Target, biofilm stress and motility protein A from Enterobacterales: MCRLLTLLFILLTAGCSQLETRPEPPPPPTSRAQEVTRAQSQSLSQSRLGTVSVSEHGSPDDAERAIAAKANAAGAAYYYIQLVSETVMPGLWYSSAILYGPLTTASPQQ

Starting design, a 94-residue helical minibinder: SPDYEGMMEALVEEFEALLEQLREHGSEEALGMAAKAQRFMNDMQAVFADFMEEYRQALGRDPALVREEERELEEKLGMMQEFIDNFKAFLANN

Predicted complex (target, then binder):
């Protein structure tokens, strides 16, 4: 009984997440770091610069703004926010993001 | 190569023991903290699982990507351990 429900749950989650994620191009560059989706971050894998994290009091928006500030300070072209979550400390929000440079793999014919 | 999935499972087991202590305390504040801690750990496990999948796909194919994914997995494990250590310290002082 319980194993059938577990197998059904696994099949539902595996089918949805793996088949629908495809790389997408990032938005055109601007003078500031831009947040990208997971699909866009997959097209930027060759431009990965590293990760940043923050812990900010207030709201999840405060944590996201702090991520954007760190991305701009690092000179990143794009960032993908992996996580925004409240910690056990009330009102303290943790966030982590991957930073990317500009798309660099556009190779001409040689 | 390190057993990253086994390391994560050990951290999750330790974390669940701390949650049980907090839930047995039973105050509304303790239950609220347990719920937030559970959500944070669930979110962290999801991120870890994504990096584990990328790591598995890179093994034997792309050595530079393997090293990068190992660094990311080790960072996530370190963040999990730091969270658990801070949680233990908080419980010991409150």
């Amino acid at each position: 009984m319980c194993r059938l429900l577990t197998l059904l749950f696994i099949l539902l989650t595996a089918g949805c997440s793996q088949l629908e994620t495809r790389p997408e191009p990032p938005p055109p560059p601007t003078s500031r770091a831009q947040e990208v989706t997971r699909a866009q971050s997959q097209s930027l894998s060759q431009s990965r610069l590293g990760t940043v994290s923050v812990s900010e009091h207030g709201s999840p928006d405060d944590a996201e703004r702090a991520i954007a500030a760190k991305a701009n300070a690092a000179g990143a072209a794009y960032y993908y926010i992996q996580l925004v979550s409240e910690t056990v400390m009330p009102g303290l929000w943790y966030s982590s993001a991957i930073l990317y440079g500009p798309l660099t793999t556009a190779s001409p014919q040689q | 190569s390190p057993d990253y999935e086994g390391m994560m499972e050990a951290l999750v087991e330790e974390f669940e023991a701390l949650l049980e202590q907090l839930r047995e305390h039973g105050s509304e504040e303790a239950l609220g903290m347990a719920a937030k801690a559970q959500r944070f750990m669930n979110d962290m496990q999801a991120v870890f699982a994504d990096f584990m999948e990328e790591y598995r796909q890179a093994l034997g194919r792309d050595p530079a990507l393997v090293r990068e994914e190992e660094r990311e997995l080790e960072e996530k494990l370190g963040m999990m351990q730091e969270f658990i250590d801070n949680f233990k310290a908080f419980l010991a002082n409150n």

The site on the target consists mainly of strands, which carry G50, T51, S53, Q82 to E86, Y94 and S96. Target loops add R48 and the stretch from T87 to P90, and a helix adds R38. At the start, binder helix 2 lies against target Q82, L83, S85 and Y94, helix 3 reaches V88 and Y94, and glutamates from both helices pair with target R48.

All structures and binding outcomes here are computed, not measured. Each trial mutates the template, meaning the best design so far, and is judged against it.

## Trial 1: D43R and F90L

Carrying D43R and F90L, the binder is predicted to hold the target about as well as the template does. Binder D43, in helix 2, rests on target L83 and hydrogen-bonds to S85, while binder F90, in helix 3, has no consistent contact. The variant cannot be placed reliably, so contacts cannot explain the tie. The template stays.

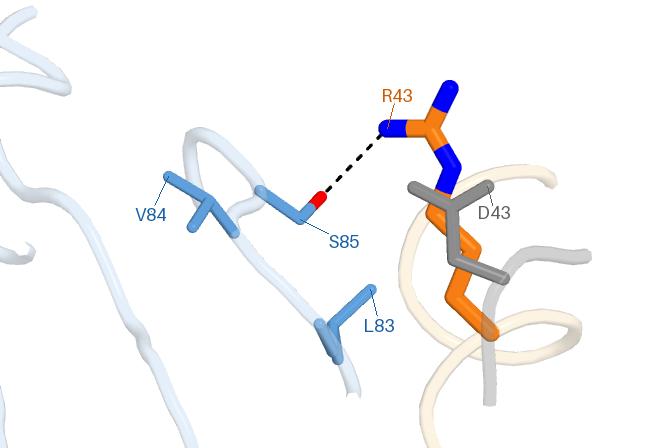
D43R near target L83, V84 and S85, with the old side chain in gray, the new one in orange and target residues in blue. Here and below, any dashes link polar atoms that lie close in one sampled model; the text follows the consensus of the predictions, so the two can differ.

## Trial 2: D50E

The D50E variant is assessed here, and its predicted binding is on par with the template's. Binder D50, in helix 2, has no stable partner, whereas the longer glutamate reaches target R38 and forms a salt bridge. Binder M44 also meets target L83, and binder E72 pairs with target R48. The added contacts bring no evident benefit, and the mutation is dropped.

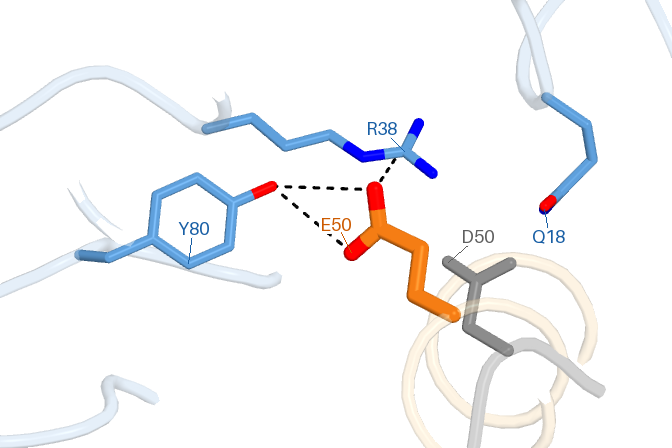
D50E with target Q18, R38 and Y80.

## Trial 3: E72Y

Of the template and the E72Y variant, neither is predicted to be the better binder. Binder E72, in helix 3, only grazes target R48 and T51. The tyrosine settles against both, and binder K76 gains hydrogen bonds to target Q82 and S96. Filling this space is apparently not enough, so the template is unchanged.

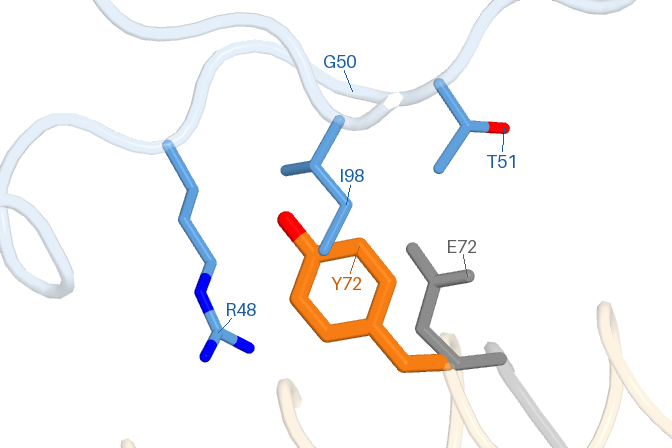
E72Y among target R48, G50, T51 and I98.

## Trial 4: F40Q

For F40Q, computed binding shows a loss relative to the template. Binder F40, in helix 2, lies against target Y94. The variant has no dependable pose, but a reasonable inference is that a flexible, polar amide is a poor substitute for a hydrophobic ring beside that tyrosine. F40 is retained.

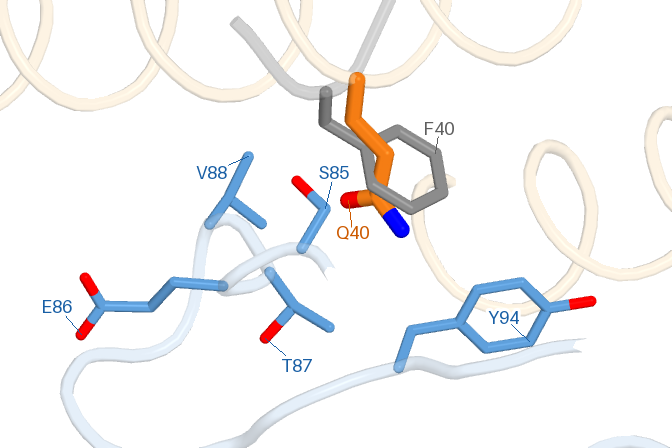
F40Q beside target Y94 and S85 to V88.

## Trial 5: M33Y and E72K

M33Y with E72K versus the template: the predicted advantage goes to the template. Binder M33, in helix 2, just brushes target V88, as binder E72 does target R48 and T51. The variant's placement is uncertain. Lysine might repel that arginine, or tyrosine might crowd the loop, but neither mutation can be singled out. Both are discarded.

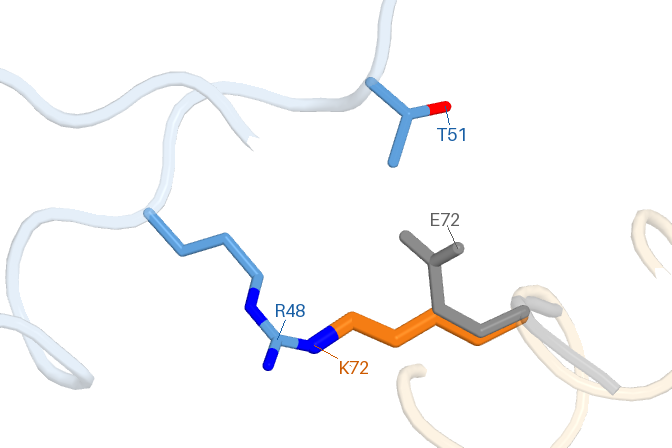
E72K near target R48 and T51, with the variant laid onto the earlier design's pose.

## Trial 6: M33I and E72S

Given M33I and E72S, binding is expected to be essentially unaltered. Like their predecessors, binder I33 only skims target V88, and binder S72 skims target R48 and T51. Elsewhere, binder F40, K76 and F87 gain contacts with target S85, S96 and V88, respectively, to no net effect. The starting design remains the template.

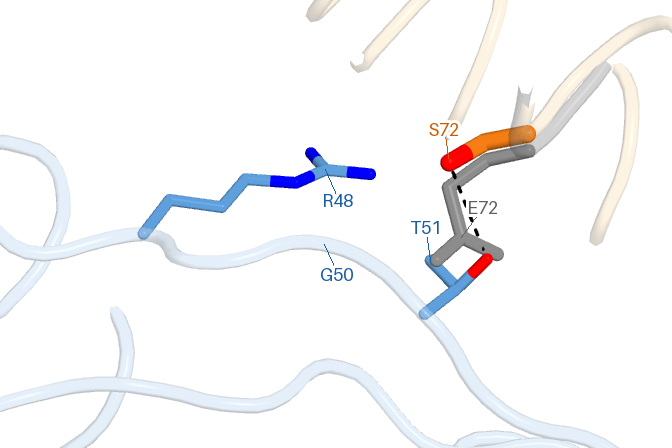
E72S near target R48, G50 and T51, with the old binder laid onto the new pose.

## Trial 7: F83N

Carrying F83N, the binder forms a far stronger predicted interaction than the template does. Binder F83, in helix 3, offers target V88 only nonpolar contact. Asparagine still touches that valine and also hydrogen-bonds to its backbone, which plausibly fixes the helix against the loop.

The smaller residue may also let the binder seat better: its D43 now presses on target S85, and its E72 and E75 hydrogen-bond to target T51 and Y94, respectively. This variant becomes the template.

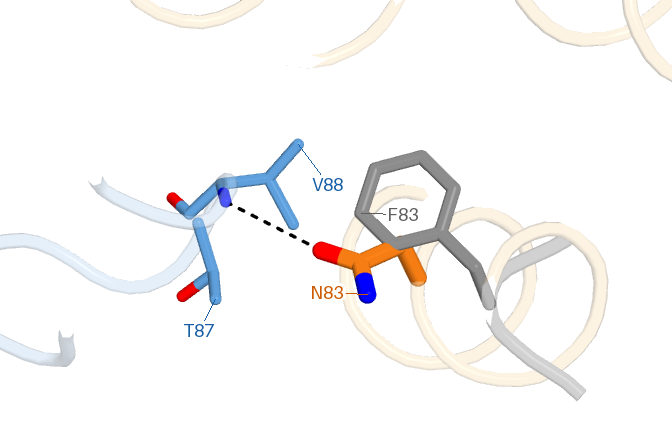
F83N beside target T87 and V88.

## Trial 8: V47I and E54D

Here the variant is V47I with E54D, and its modelled binding is level with the template's. Both helix 2 positions keep their roles: isoleucine sits on target Q82 and L83 as valine does, and aspartate preserves the salt bridge to target R48. Binder E75 adds a hydrogen bond to target S53. These conservative mutations seem tolerated, but are not kept.

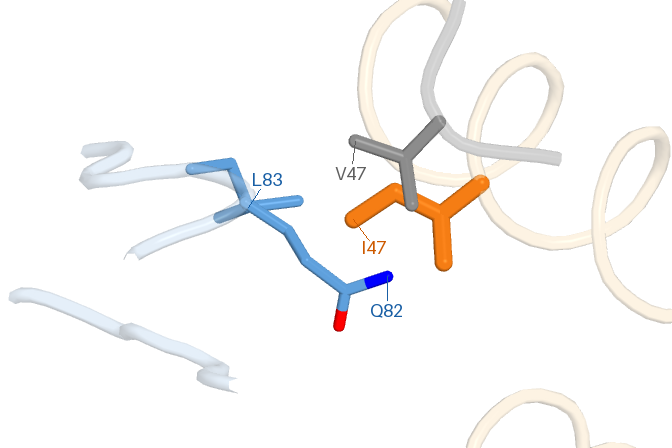
V47I against target Q82 and L83.

## Trial 9: E68A

Between the template and the E68A variant, the better predicted binder is the template. Binder E68, in helix 3, lightly touches target R48 and G50. Alanine has no lasting contact, and binder N83 also stops nestling against target V88. The glutamate's reach, or its charge near the arginine, may help position the helix more than its faint contacts suggest. E68 stays.

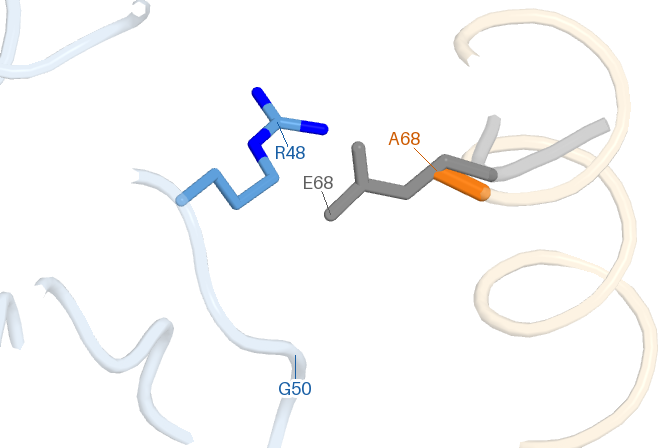
E68A near target R48 and G50.

## Trial 10: K36R and A37G

For K36R with A37G, the computed result is a gain in binding over the template. Binder K36, in helix 2, forms a salt bridge with target E86. Arginine gives up that bridge but extends across target E86, V88 and P90 and hydrogen-bonds to the V88 backbone. Binder position 37 only grazes V88, before and after.

Binder F40, L65 and E75 also gain contacts with target S85, R48 and S53, respectively. Arginine's broader hold on the loop is a likely explanation, though its effect cannot be separated from the glycine's. Both mutations enter the template.

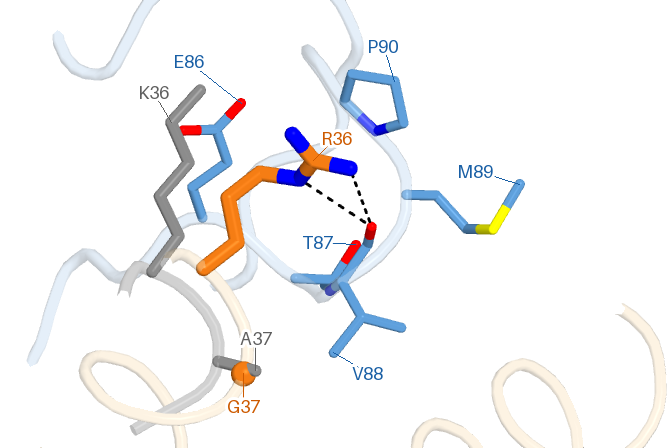
K36R and A37G alongside target E86 to P90.

## Trial 11: D50Q

D50Q versus the template is a tie in predicted binding. In the current template, binder D50 makes a salt bridge with target R38, which the neutral glutamine hardly contacts. Meanwhile, target R48 gains a salt bridge to binder E68 and loses contact with binder L65. Together with D50E, this suggests that pairing with R38 matters little. D50 is left in place.

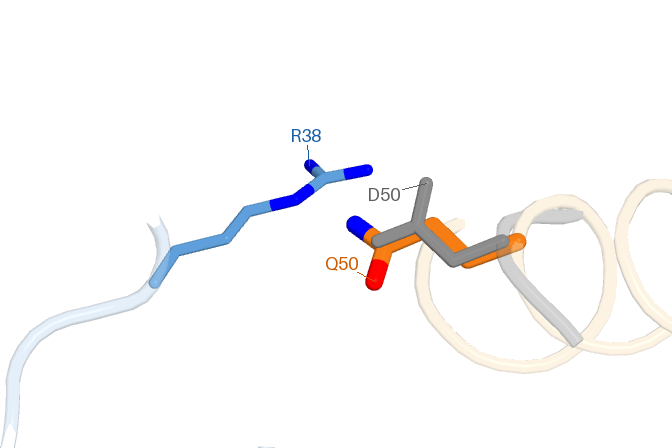
D50Q next to target R38.

## Trial 12: N83T

Given N83T, binding is expected to be greatly diminished. Threonine still touches target V88 but loses the hydrogen bond to its backbone, and binder N86 comes away from target M89. Threonine is polar too, but its hydroxyl probably lacks the reach of asparagine's amide. Phenylalanine likewise makes contact without that bond and fares far worse than asparagine, which points to the bond as the key feature. N83 is retained.

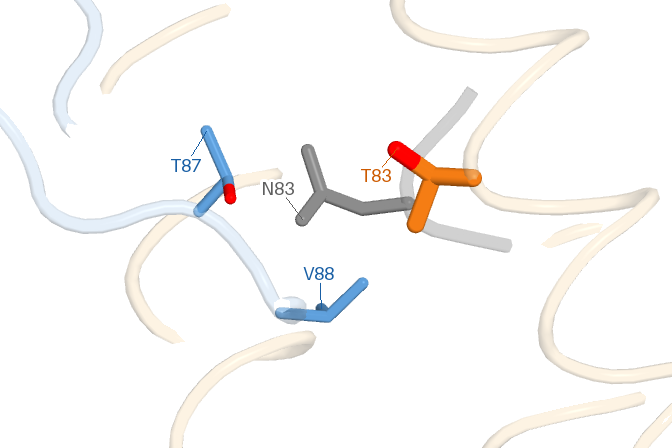
N83T beside target T87 and V88.

## Trial 13: F87I

Carrying F87I, the binder is modelled as engaging the target more strongly than the template does. Either side chain at this helix 3 position rests on target V88. With isoleucine, binder F15 from helix 1 also reaches that valine, although binder L65 loses touch with target R48. The smaller, branched residue may allow a snugger hydrophobic pocket around V88. F87I is carried forward.

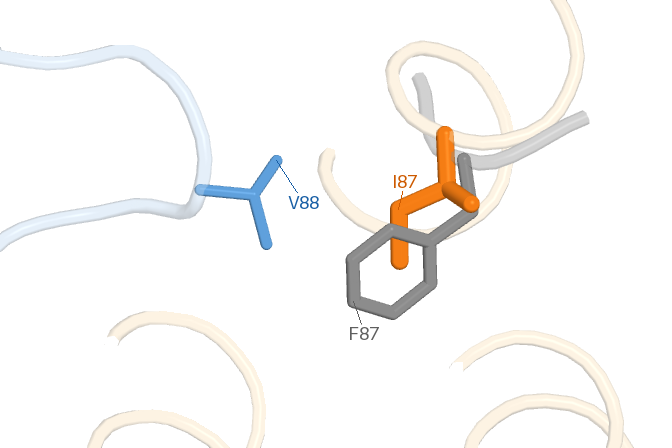
F87I next to target V88.

## Trial 14: E72Q

The variant under assessment is E72Q, and its predicted binding is comparable to the template's. Binder E72 now lies against target T51 and hydrogen-bonds to it. Glutamine keeps the contact without the bond, suggesting that neither this bond nor the negative charge is essential. The template is unchanged.

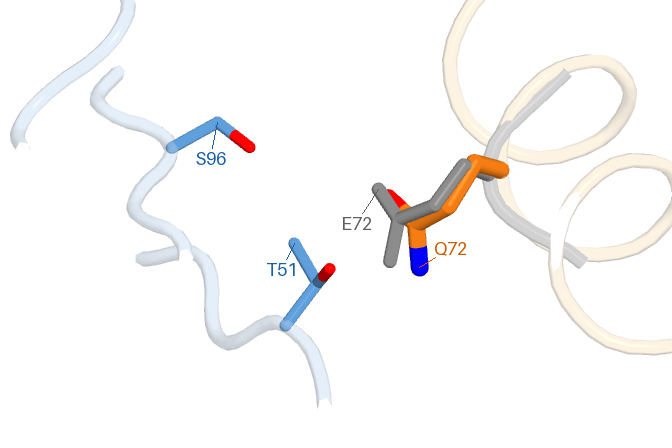
E72Q with target T51 and S96.

## Trial 15: D43Q

Of the template and the D43Q variant, neither comes out ahead in computed binding. Glutamine sits less closely against target S85 than binder D43 does, but keeps the hydrogen bond to it. A neutral polar partner therefore seems to serve as well as an acidic one. D43 stays.

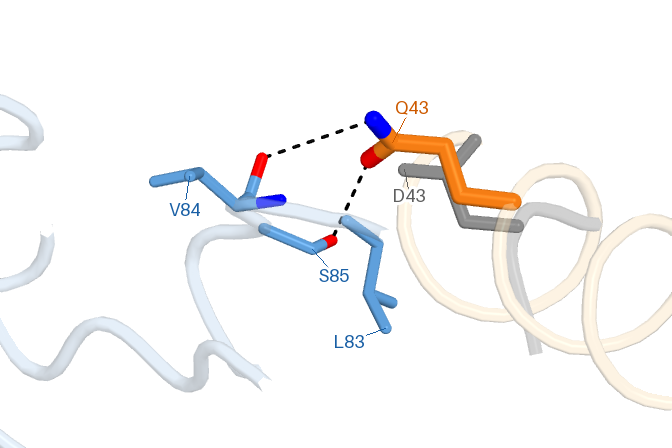
D43Q near target L83, V84 and S85.

## Trial 16: F51V and E72D

For F51V with E72D, predicted binding shows a gain over the template. In helix 2, valine surrenders most of binder F51's contact with target Q82. The shorter acid at binder position 72 stays against target T51 but hydrogen-bonds to Q82 instead. Binder K76 also bonds to Q82, and binder L65 returns to target R48.

Removing the ring may open the target glutamine to polar partners, but neither mutation is tested alone. The pair joins the template.

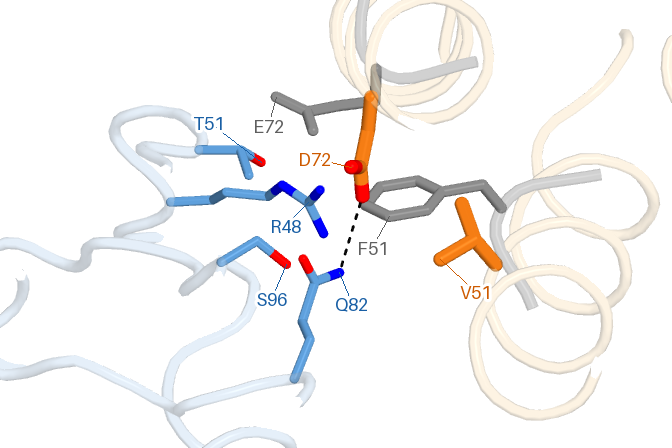
E72D and F51V among target R48, T51, Q82 and S96.

## Trial 17: R36Y and V51S

R36Y with V51S versus the template: predicted binding favors the template. Tyrosine keeps contact with target E86, but loses arginine's hold on target V88 and P90, including the backbone hydrogen bond. Serine, like valine, only brushes target Q82. Binder F15 also leaves target V88, and binder D72 and E75 lose their hydrogen bonds to target Q82 and Y94. A loosened grip on the loop is a plausible cause, though the serine may contribute. Neither mutation is kept.

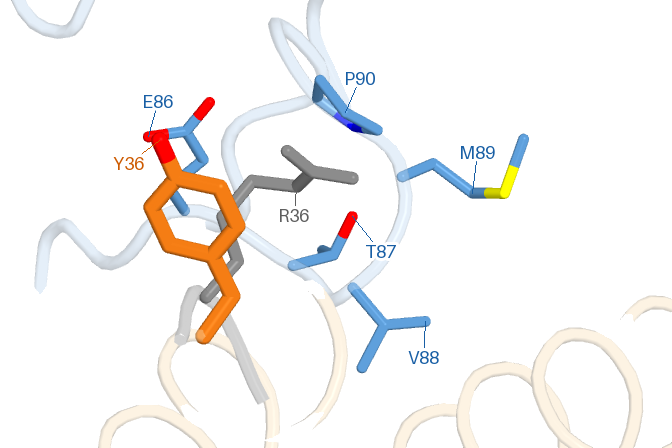
R36Y alongside target E86 to P90.

## What the target wants

The best design overall carries K36R, A37G, F51V, E72D, F83N and F87I. It has a confidently modelled interface and is predicted to bind far better than the starting design.

Its sequence: SPDYEGMMEALVEEFEALLEQLREHGSEEALGMAARGQRFMNDMQAVFADVMEEYRQALGRDPALVREEERDLEEKLGMMQENIDNIKAFLANN

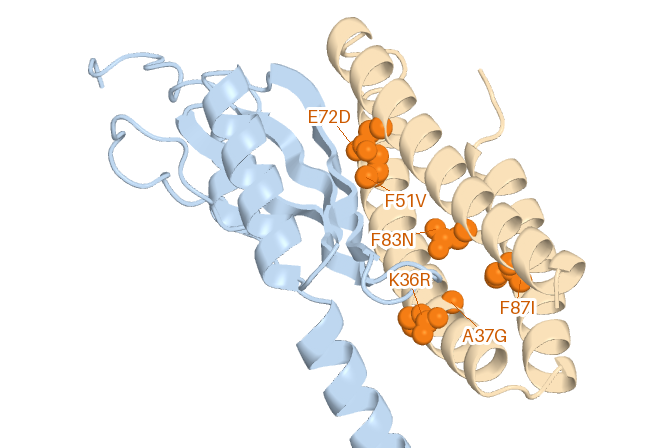
The whole final complex, with the target in pale blue, the binder in pale orange and side chains that differ from the start as orange spheres.

Above all, the predictions favor a binder that hydrogen-bonds to the backbone of target V88 while surrounding its side chain with hydrophobic residues. Asparagine at binder position 83 is the clearest preference. Arginine at 36, introduced with glycine at 37, bonds to the same residue's backbone. Binder F15, M33 and I87 supply the nonpolar surroundings, with isoleucine preferred to phenylalanine at 87.

Along the strands, the predictions favor binder F40's ring against target Y94 and a glutamate at 68, which in the final design hydrogen-bonds to target T51. They also favor valine at 51 combined with aspartate at 72, an arrangement in which target Q82 has hydrogen-bonding partners. Binder positions 43, 47, 50 and 54 tolerate the conservative changes tried, and an extra salt bridge need not improve predicted binding.

The changes to avoid, by these predictions, are threonine or phenylalanine at binder position 83, glutamine at 40 and alanine at 68, along with the pairs M33Y with E72K and R36Y with V51S.